Mutational analysis of a nanobody designed against UPF0434 protein KJ682_01630

The target was the bacterial UPF0434 protein KJ682_01630. Its site comprised a short helix near the N terminus and neighbouring loops, with both hydrophobic and charged side chains.

Target sequence: MLDPKLLEILACPACRQPVTPDEAHAWLYCRKCAVRYRVEDGIPIMLVEEAEKWDPAREQAGPGTQDREQG

Starting nanobody (VHH): EVQLVESGGGLVQPGGSLRLSCAASGSISSIGYMAWYRQAPGKGRELVAGINSGGDPYYADSVKGRFTISRDNAKNTLYLQMNSLRPEDTAVYYCAFMATDEETYGLLVYWGQGTLVTVSS

This is the structural model for those sequences.
Amino acid sequence: MLDPKLLEILACPACRQPVTPDEAHAWLYCRKCAVRYRVEDGIPIMLVEEAEKWDPAREQAGPGTQDREQG
Amino acid sequence: EVQLVESGGGLVQPGGSLRLSCAASGSISSIGYMAWYRQAPGKGRELVAGINSGGDPYYADSVKGRFTISRDNAKNTLYLQMNSLRPEDTAVYYCAFMATDEETYGLLVYWGQGTLVTVSS
């Protein structure tokens, strides 16, 4: 799916922390920012304007904390 | 502005070899990852091989043992040696260079326009 050599250079563009792929390698999650970035045809779309907020209570890669933005 | 130009594609018989090259026309700082992708008619684009700045390669299972990726960091040039070609390797091959934007920290992806490889008996 995603090349491990590509994964090692990826970081969240908002907070610069590492991102974690889901099992299908369709999304890359930033736990600190509570956002995810899509992967299209093996290409990560790592742009702040393309970030999607995600709800840790859903069936997706590990929720870290309960710090969700209200609102 | 940076442009990537692929070359080396063509028509080859099964079992044959081709060497693809990809060169950047401009300056790209800190290219962390370079790769070859391919797209066969009616299919999505798929990773063929990738290589990081340290020269560590990755190969899709379908090409492992037959293809060799390499990069020349001094020339910002990417290569793909394709041996033992099969009809299923027929596709448009695209090179991609990926770098972190120094201003936005987003991942910048530069694509070539593609080079056609046809493997036909």

All structures and binding outcomes were computed predictions, and none was measured experimentally. Residues are numbered sequentially along each chain, not by an antibody scheme. Each design was made from the best one so far, the baseline, and compared with it.

N52D+V109G altered CDR2 Asn52, which grazed target Lys5 and Glu8, and CDR3 Val109, which rested on target Ile43. The prediction was that, should both mutations be made, recognition would deteriorate sharply. No reliable pose emerged. Aspartate may have repelled Glu8, or glycine may have uncovered Ile43.

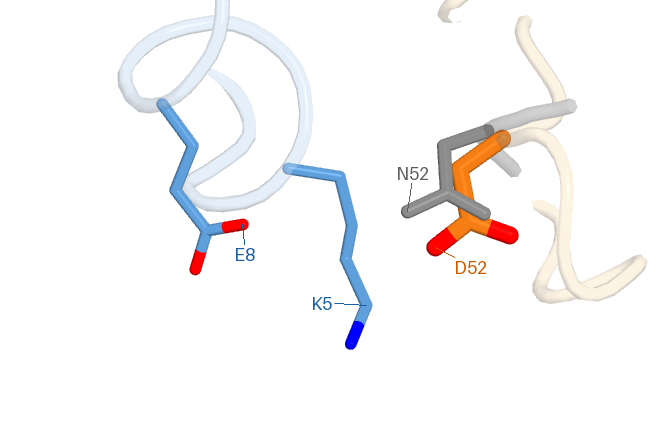
N52D is shown near target Lys5 and Glu8, with the old side chain gray, the new one orange and target residues blue. Throughout, dashed lines are the polar contacts of just the one model drawn; the description keeps to bonds found in a majority of the models.

N52S+Y58D changed Asn52 together with CDR2 Tyr58, which lay against target Asp3 and Pro4. Carrying both, the nanobody was predicted to bind far worse than the baseline. Its placement was uncertain. Trading a ring for a carboxylate beside Asp3 was a plausible cause, although serine may have contributed.

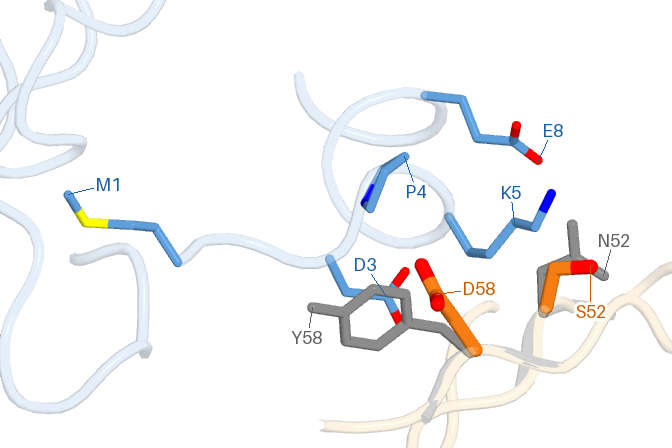
N52S+Y58D is shown with target Asp3, Pro4, Lys5 and Glu8.

Y33G removed a CDR1 side chain that hydrogen-bonded to target Asp3 and contacted Lys5 and Leu6. It appeared to impair predicted binding severely. No dependable complex formed, probably because glycine supplied neither the hydroxyl nor a surface to cover the helix.

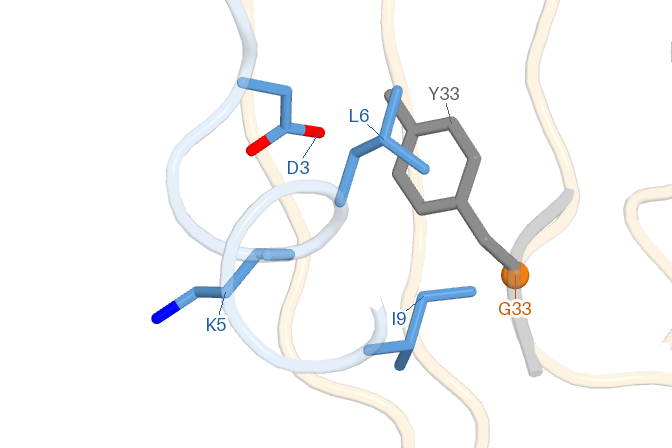
Y33G is shown with target Asp3, Lys5, Leu6 and Ile9.

Y105Q+L107M changed two CDR3 residues. Tyr105 contacted target Pro13 and Arg16, while Leu107 sat among target Leu10, Pro44 and Met46, sharing a backbone hydrogen bond with the last. Due to the pair, the modelled interaction was badly undermined. The pose was unresolved, and either flexible replacement may have fitted less snugly.

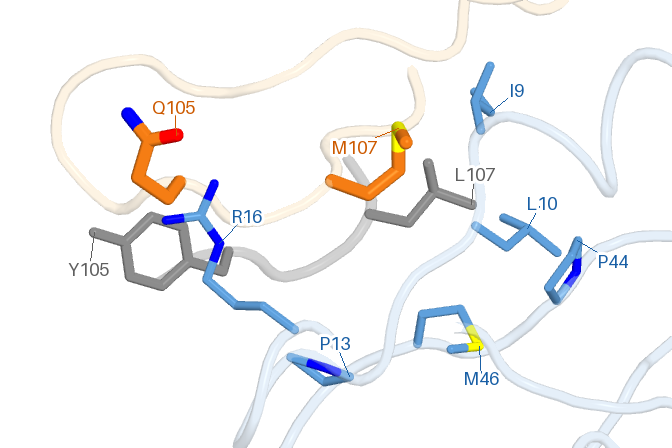
Y105Q+L107M is shown with target Leu10, Pro13, Arg16, Pro44 and Met46.

L107Y alone replaced the leucine in that hydrophobic cluster. Should it be made, recognition was expected to deteriorate greatly. The nanobody could not be placed reliably, suggesting that tyrosine was too large or too polar for the space.

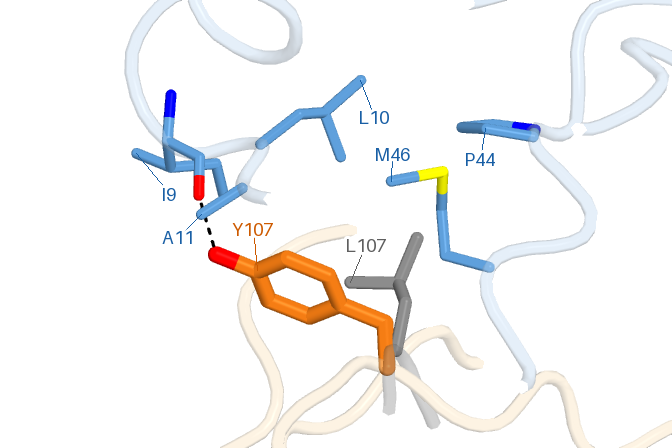
L107Y is shown with target Leu10, Pro44 and Met46.

T104L changed a CDR3 threonine that only brushed target Pro13. Carrying it, the nanobody was predicted to bind much worse than the baseline. No trustworthy pose resulted, and the marginal original contact did not explain the loss.

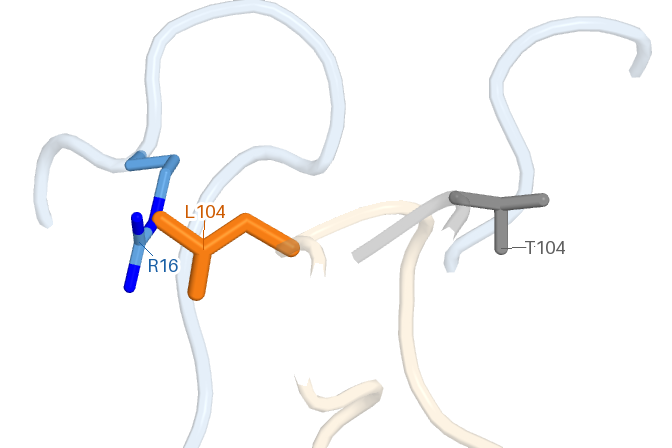
T104L is shown near target Arg16.

T100V exchanged a hydroxyl for a methyl group at a CDR3 position without steady target contact. It appeared to improve predicted binding and entered the baseline. Val100 lightly touched target Ile9, so a nonpolar side chain may have better suited this part of the helix.

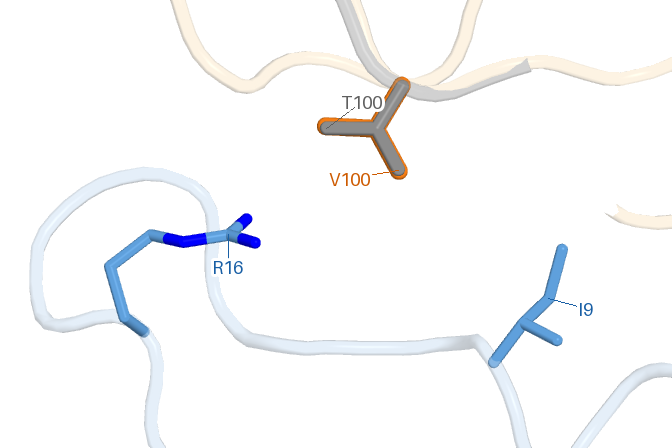
T100V is shown with target Ile9 and Arg16.

Y105D put an acid in place of the ring lying on target Pro13 and Arg16. Due to this mutation, the computed interaction was undermined. Asp105 kept both contacts and formed a salt bridge with Arg16, which apparently did not compensate for the lost aromatic surface.

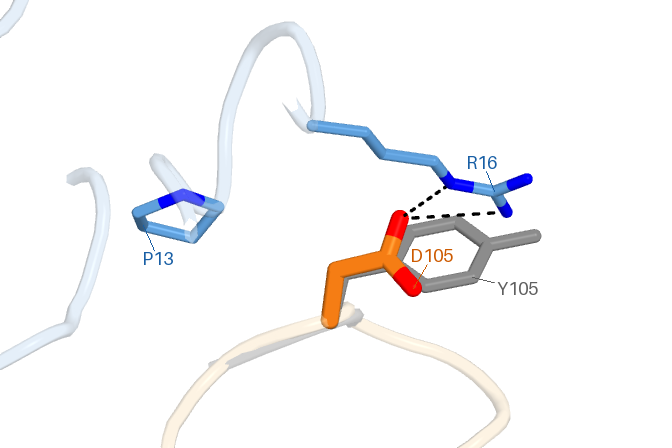
Y105D is shown with target Pro13 and Arg16.

Y58H+M98L changed the tyrosine beside target Asp3 and Pro4 and the CDR3 methionine on target Leu6. Should both be made, recognition was predicted to improve, and the pair was carried forward. His58 kept its neighbours and hydrogen-bonded to Asp3, while Leu98 reached target Ile43 as well as Leu6. Either the polar bond or the broader hydrophobic packing could have accounted for the gain.

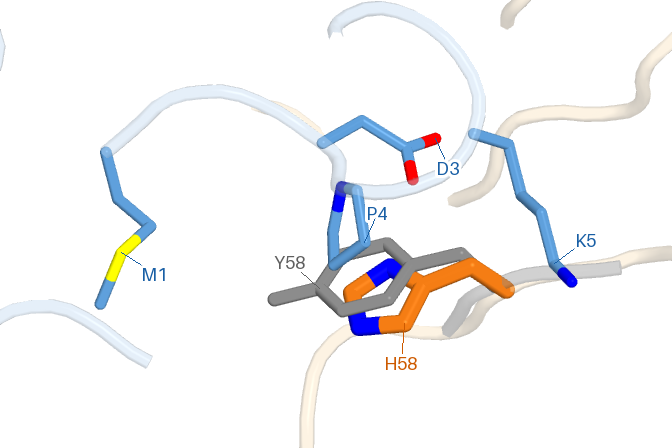
Y58H is shown with target Met1, Asp3, Pro4 and Lys5.

I51R+P57A altered CDR2 Ile51, which had no steady target contact, and Pro57, which skimmed target Lys5. Carrying these, the nanobody was expected to bind far worse than the baseline. Its position was undetermined. Little direct contact was at stake, so a disturbed CDR2 conformation was one possible cause.

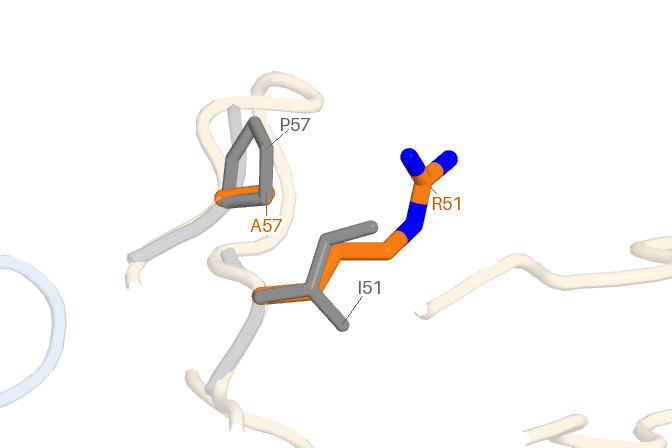
I51R+P57A is shown with no target residue close enough to draw.

G106V added a side chain to a CDR3 glycine in slight contact with target Pro13, Met46 and Leu47. It appeared to impair modelled binding greatly. Val106 pressed against target Leu47, and binder Val100 and Leu107 gained packing on target Ile9 and Leu10, respectively. These gains did not explain the loss; the loop may have needed a backbone shape accessible to glycine.

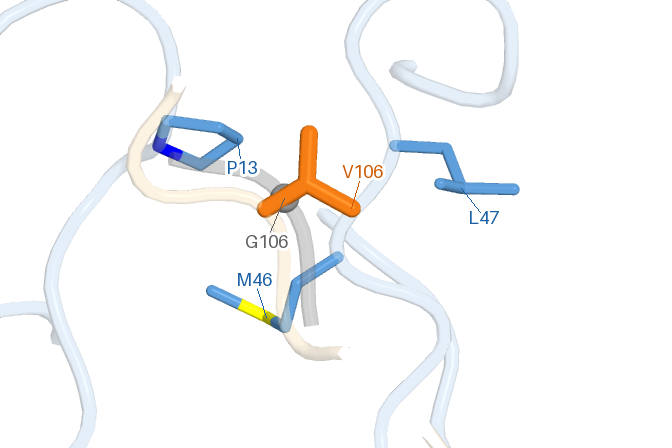
G106V is shown with target Pro13, Met46 and Leu47.

I51R+S53G changed two CDR2 residues, neither in steady contact with the target. Due to these mutations, the predicted interaction was severely undermined. No credible pose remained. Arginine at 51 may have disrupted the nanobody's own packing in both designs containing it, but it was never tested alone.

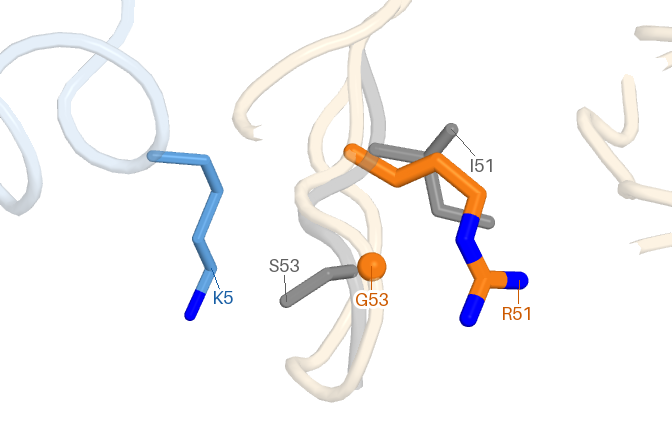
I51R+S53G is shown near target Lys5.

Y33L+Y105H replaced the tyrosine on target Asp3, Lys5 and Leu6 and the one on target Pro13 and Arg16, which by then also hydrogen-bonded to Arg16. Should both be replaced, recognition was predicted to deteriorate steeply. The complex was poorly defined. Leucine lacked a hydroxyl for Asp3, and histidine may have covered its site less well.

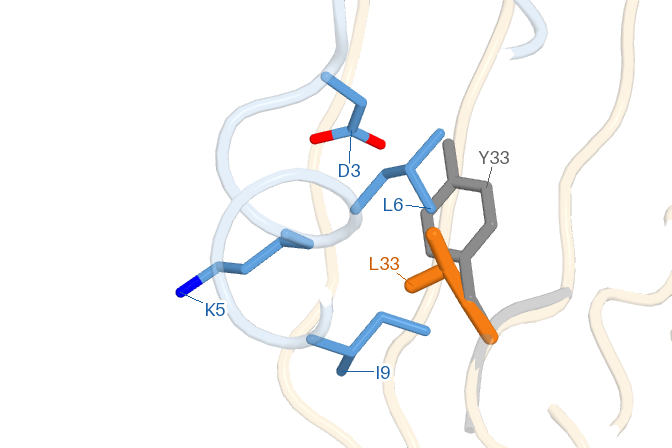
Y33L is shown with target Asp3, Lys5, Leu6 and Ile9.

I31D+A99T altered CDR1 Ile31 and CDR3 Ala99, both without steady target contact. Carrying the pair, the nanobody was predicted to bind better, and it became the baseline. Neither new residue engaged the target steadily, but binder Asn52 gained packing on target Lys5, and Leu107 recovered its contact with target Leu10. The benefit was probably indirect, perhaps through loop positioning, and could not be assigned to either mutation.

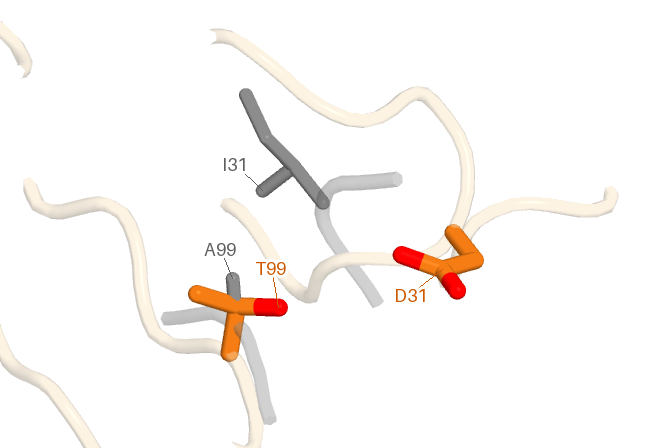
I31D+A99T is shown with no target residue near enough to draw.

G50P+I51Q changed adjacent CDR2 residues that both grazed target Asp3 in this baseline. The pair appeared to impair computed binding heavily. No reliable arrangement was found. Proline may have distorted the backbone, or glutamine may have weakened the internal packing.

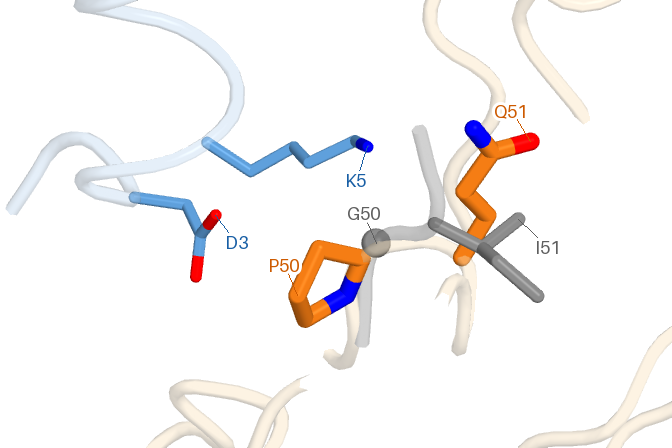
G50P+I51Q is shown with target Asp3 and Lys5.

Y33R+L107E placed charges at the tyrosine on target Asp3, Lys5 and Leu6 and at the leucine among target Leu10, Pro44 and Met46. Due to these changes, the modelled interaction was greatly undermined. The pose was uncertain. Burying glutamate in a hydrophobic cluster was probably costly, and arginine, though complementary to Asp3, would also have faced Lys5.

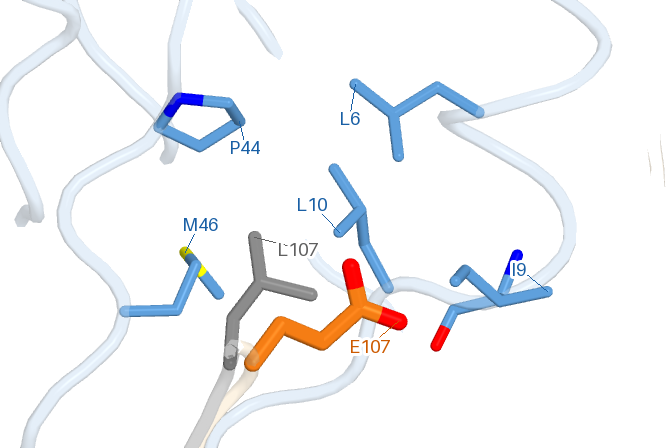
L107E is shown with target Leu6, Ile9, Leu10, Pro44 and Met46.

Y33F+D56Y removed the hydroxyl bonded to target Asp3 and replaced the CDR2 aspartate lying against target Lys5. Should both be made, recognition was expected to deteriorate sharply. New contacts could not be established. Loss of the hydrogen bond, or of the negative charge beside Lys5, could have been responsible.

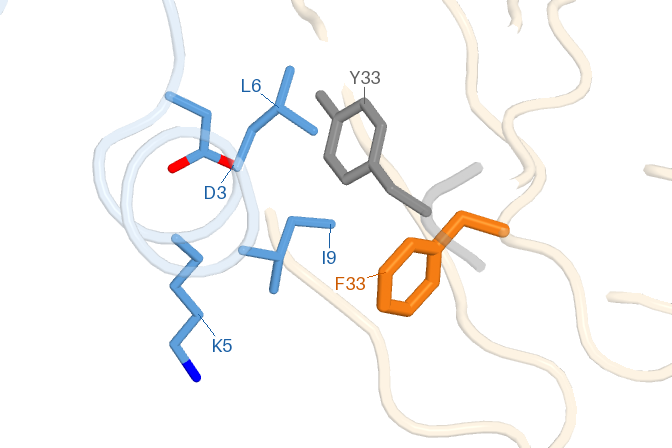
Y33F is shown with target Asp3, Lys5, Leu6 and Ile9.

P57V+G106S altered the proline near target Lys5 and the glycine near target Pro13, Met46 and Leu47. Carrying both, the nanobody was predicted to bind far worse than the baseline. It had no well-defined pose. As with the earlier mutations at these positions, a change in loop geometry was a plausible cause.

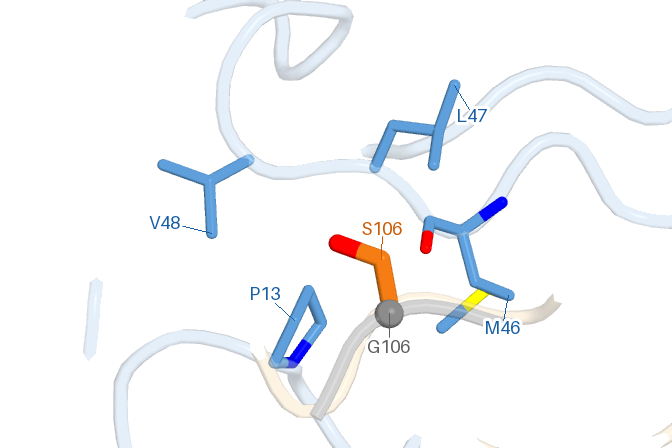
G106S is shown with target Pro13, Met46, Leu47 and Val48.

The best design overall carried I31D+Y58H+M98L+A99T+T100V. Its interface was modelled with confidence, and its predicted binding was far better than that of the starting nanobody.

Final sequence: EVQLVESGGGLVQPGGSLRLSCAASGSISSDGYMAWYRQAPGKGRELVAGINSGGDPHYADSVKGRFTISRDNAKNTLYLQMNSLRPEDTAVYYCAFLTVDEETYGLLVYWGQGTLVTVSS

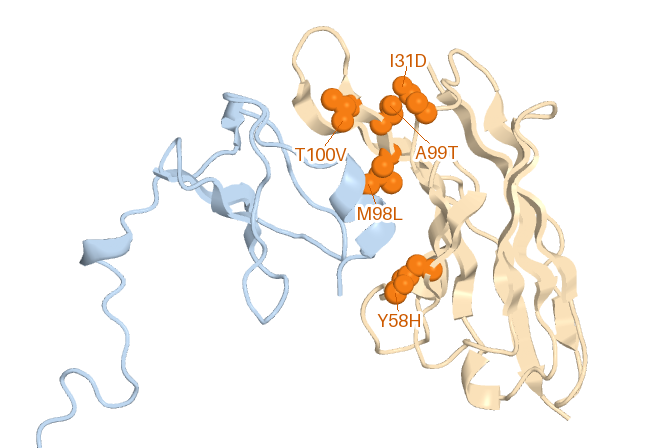
The final complex is shown with the target pale blue, the nanobody pale orange and the side chains that differ from the start as orange spheres.

For the target's N-terminal segment, the predictions favored Tyr33, which hydrogen-bonded to Asp3 while covering Lys5 and Leu6. Polar binder residues surrounded it: Asn52 and Asp56 lay against target Lys5, and Asn52 also hydrogen-bonded to target Glu8. His58 rested on target Asp3 and Pro4, although its hydrogen bond did not persist in the final model.

For the hydrophobic surface, they favored medium-sized aliphatic side chains: Leu107 among target Leu10, Pro44 and Met46, Leu98 across target Leu6 and Ile43, and valine at 100. Binder Val109 and framework Tyr37 and Trp111 also covered Ile43, with Tyr37 bonded to the backbone of target Gly42. Against target Pro13 and Arg16, tyrosine at 105 was preferred even to a salt-bridging aspartate, and away from the contacts Asp31 and Thr99 were favored as a pair.

The predictions argued against removing the side chain at 33, and against leucine at 104, valine at 106 or tyrosine at 107. Less directly, the paired mutations argued against acids facing target Asp3, Glu8 or the hydrophobic cluster, and against replacing the binder's probable loop supports, Gly50, Ile51 and Pro57.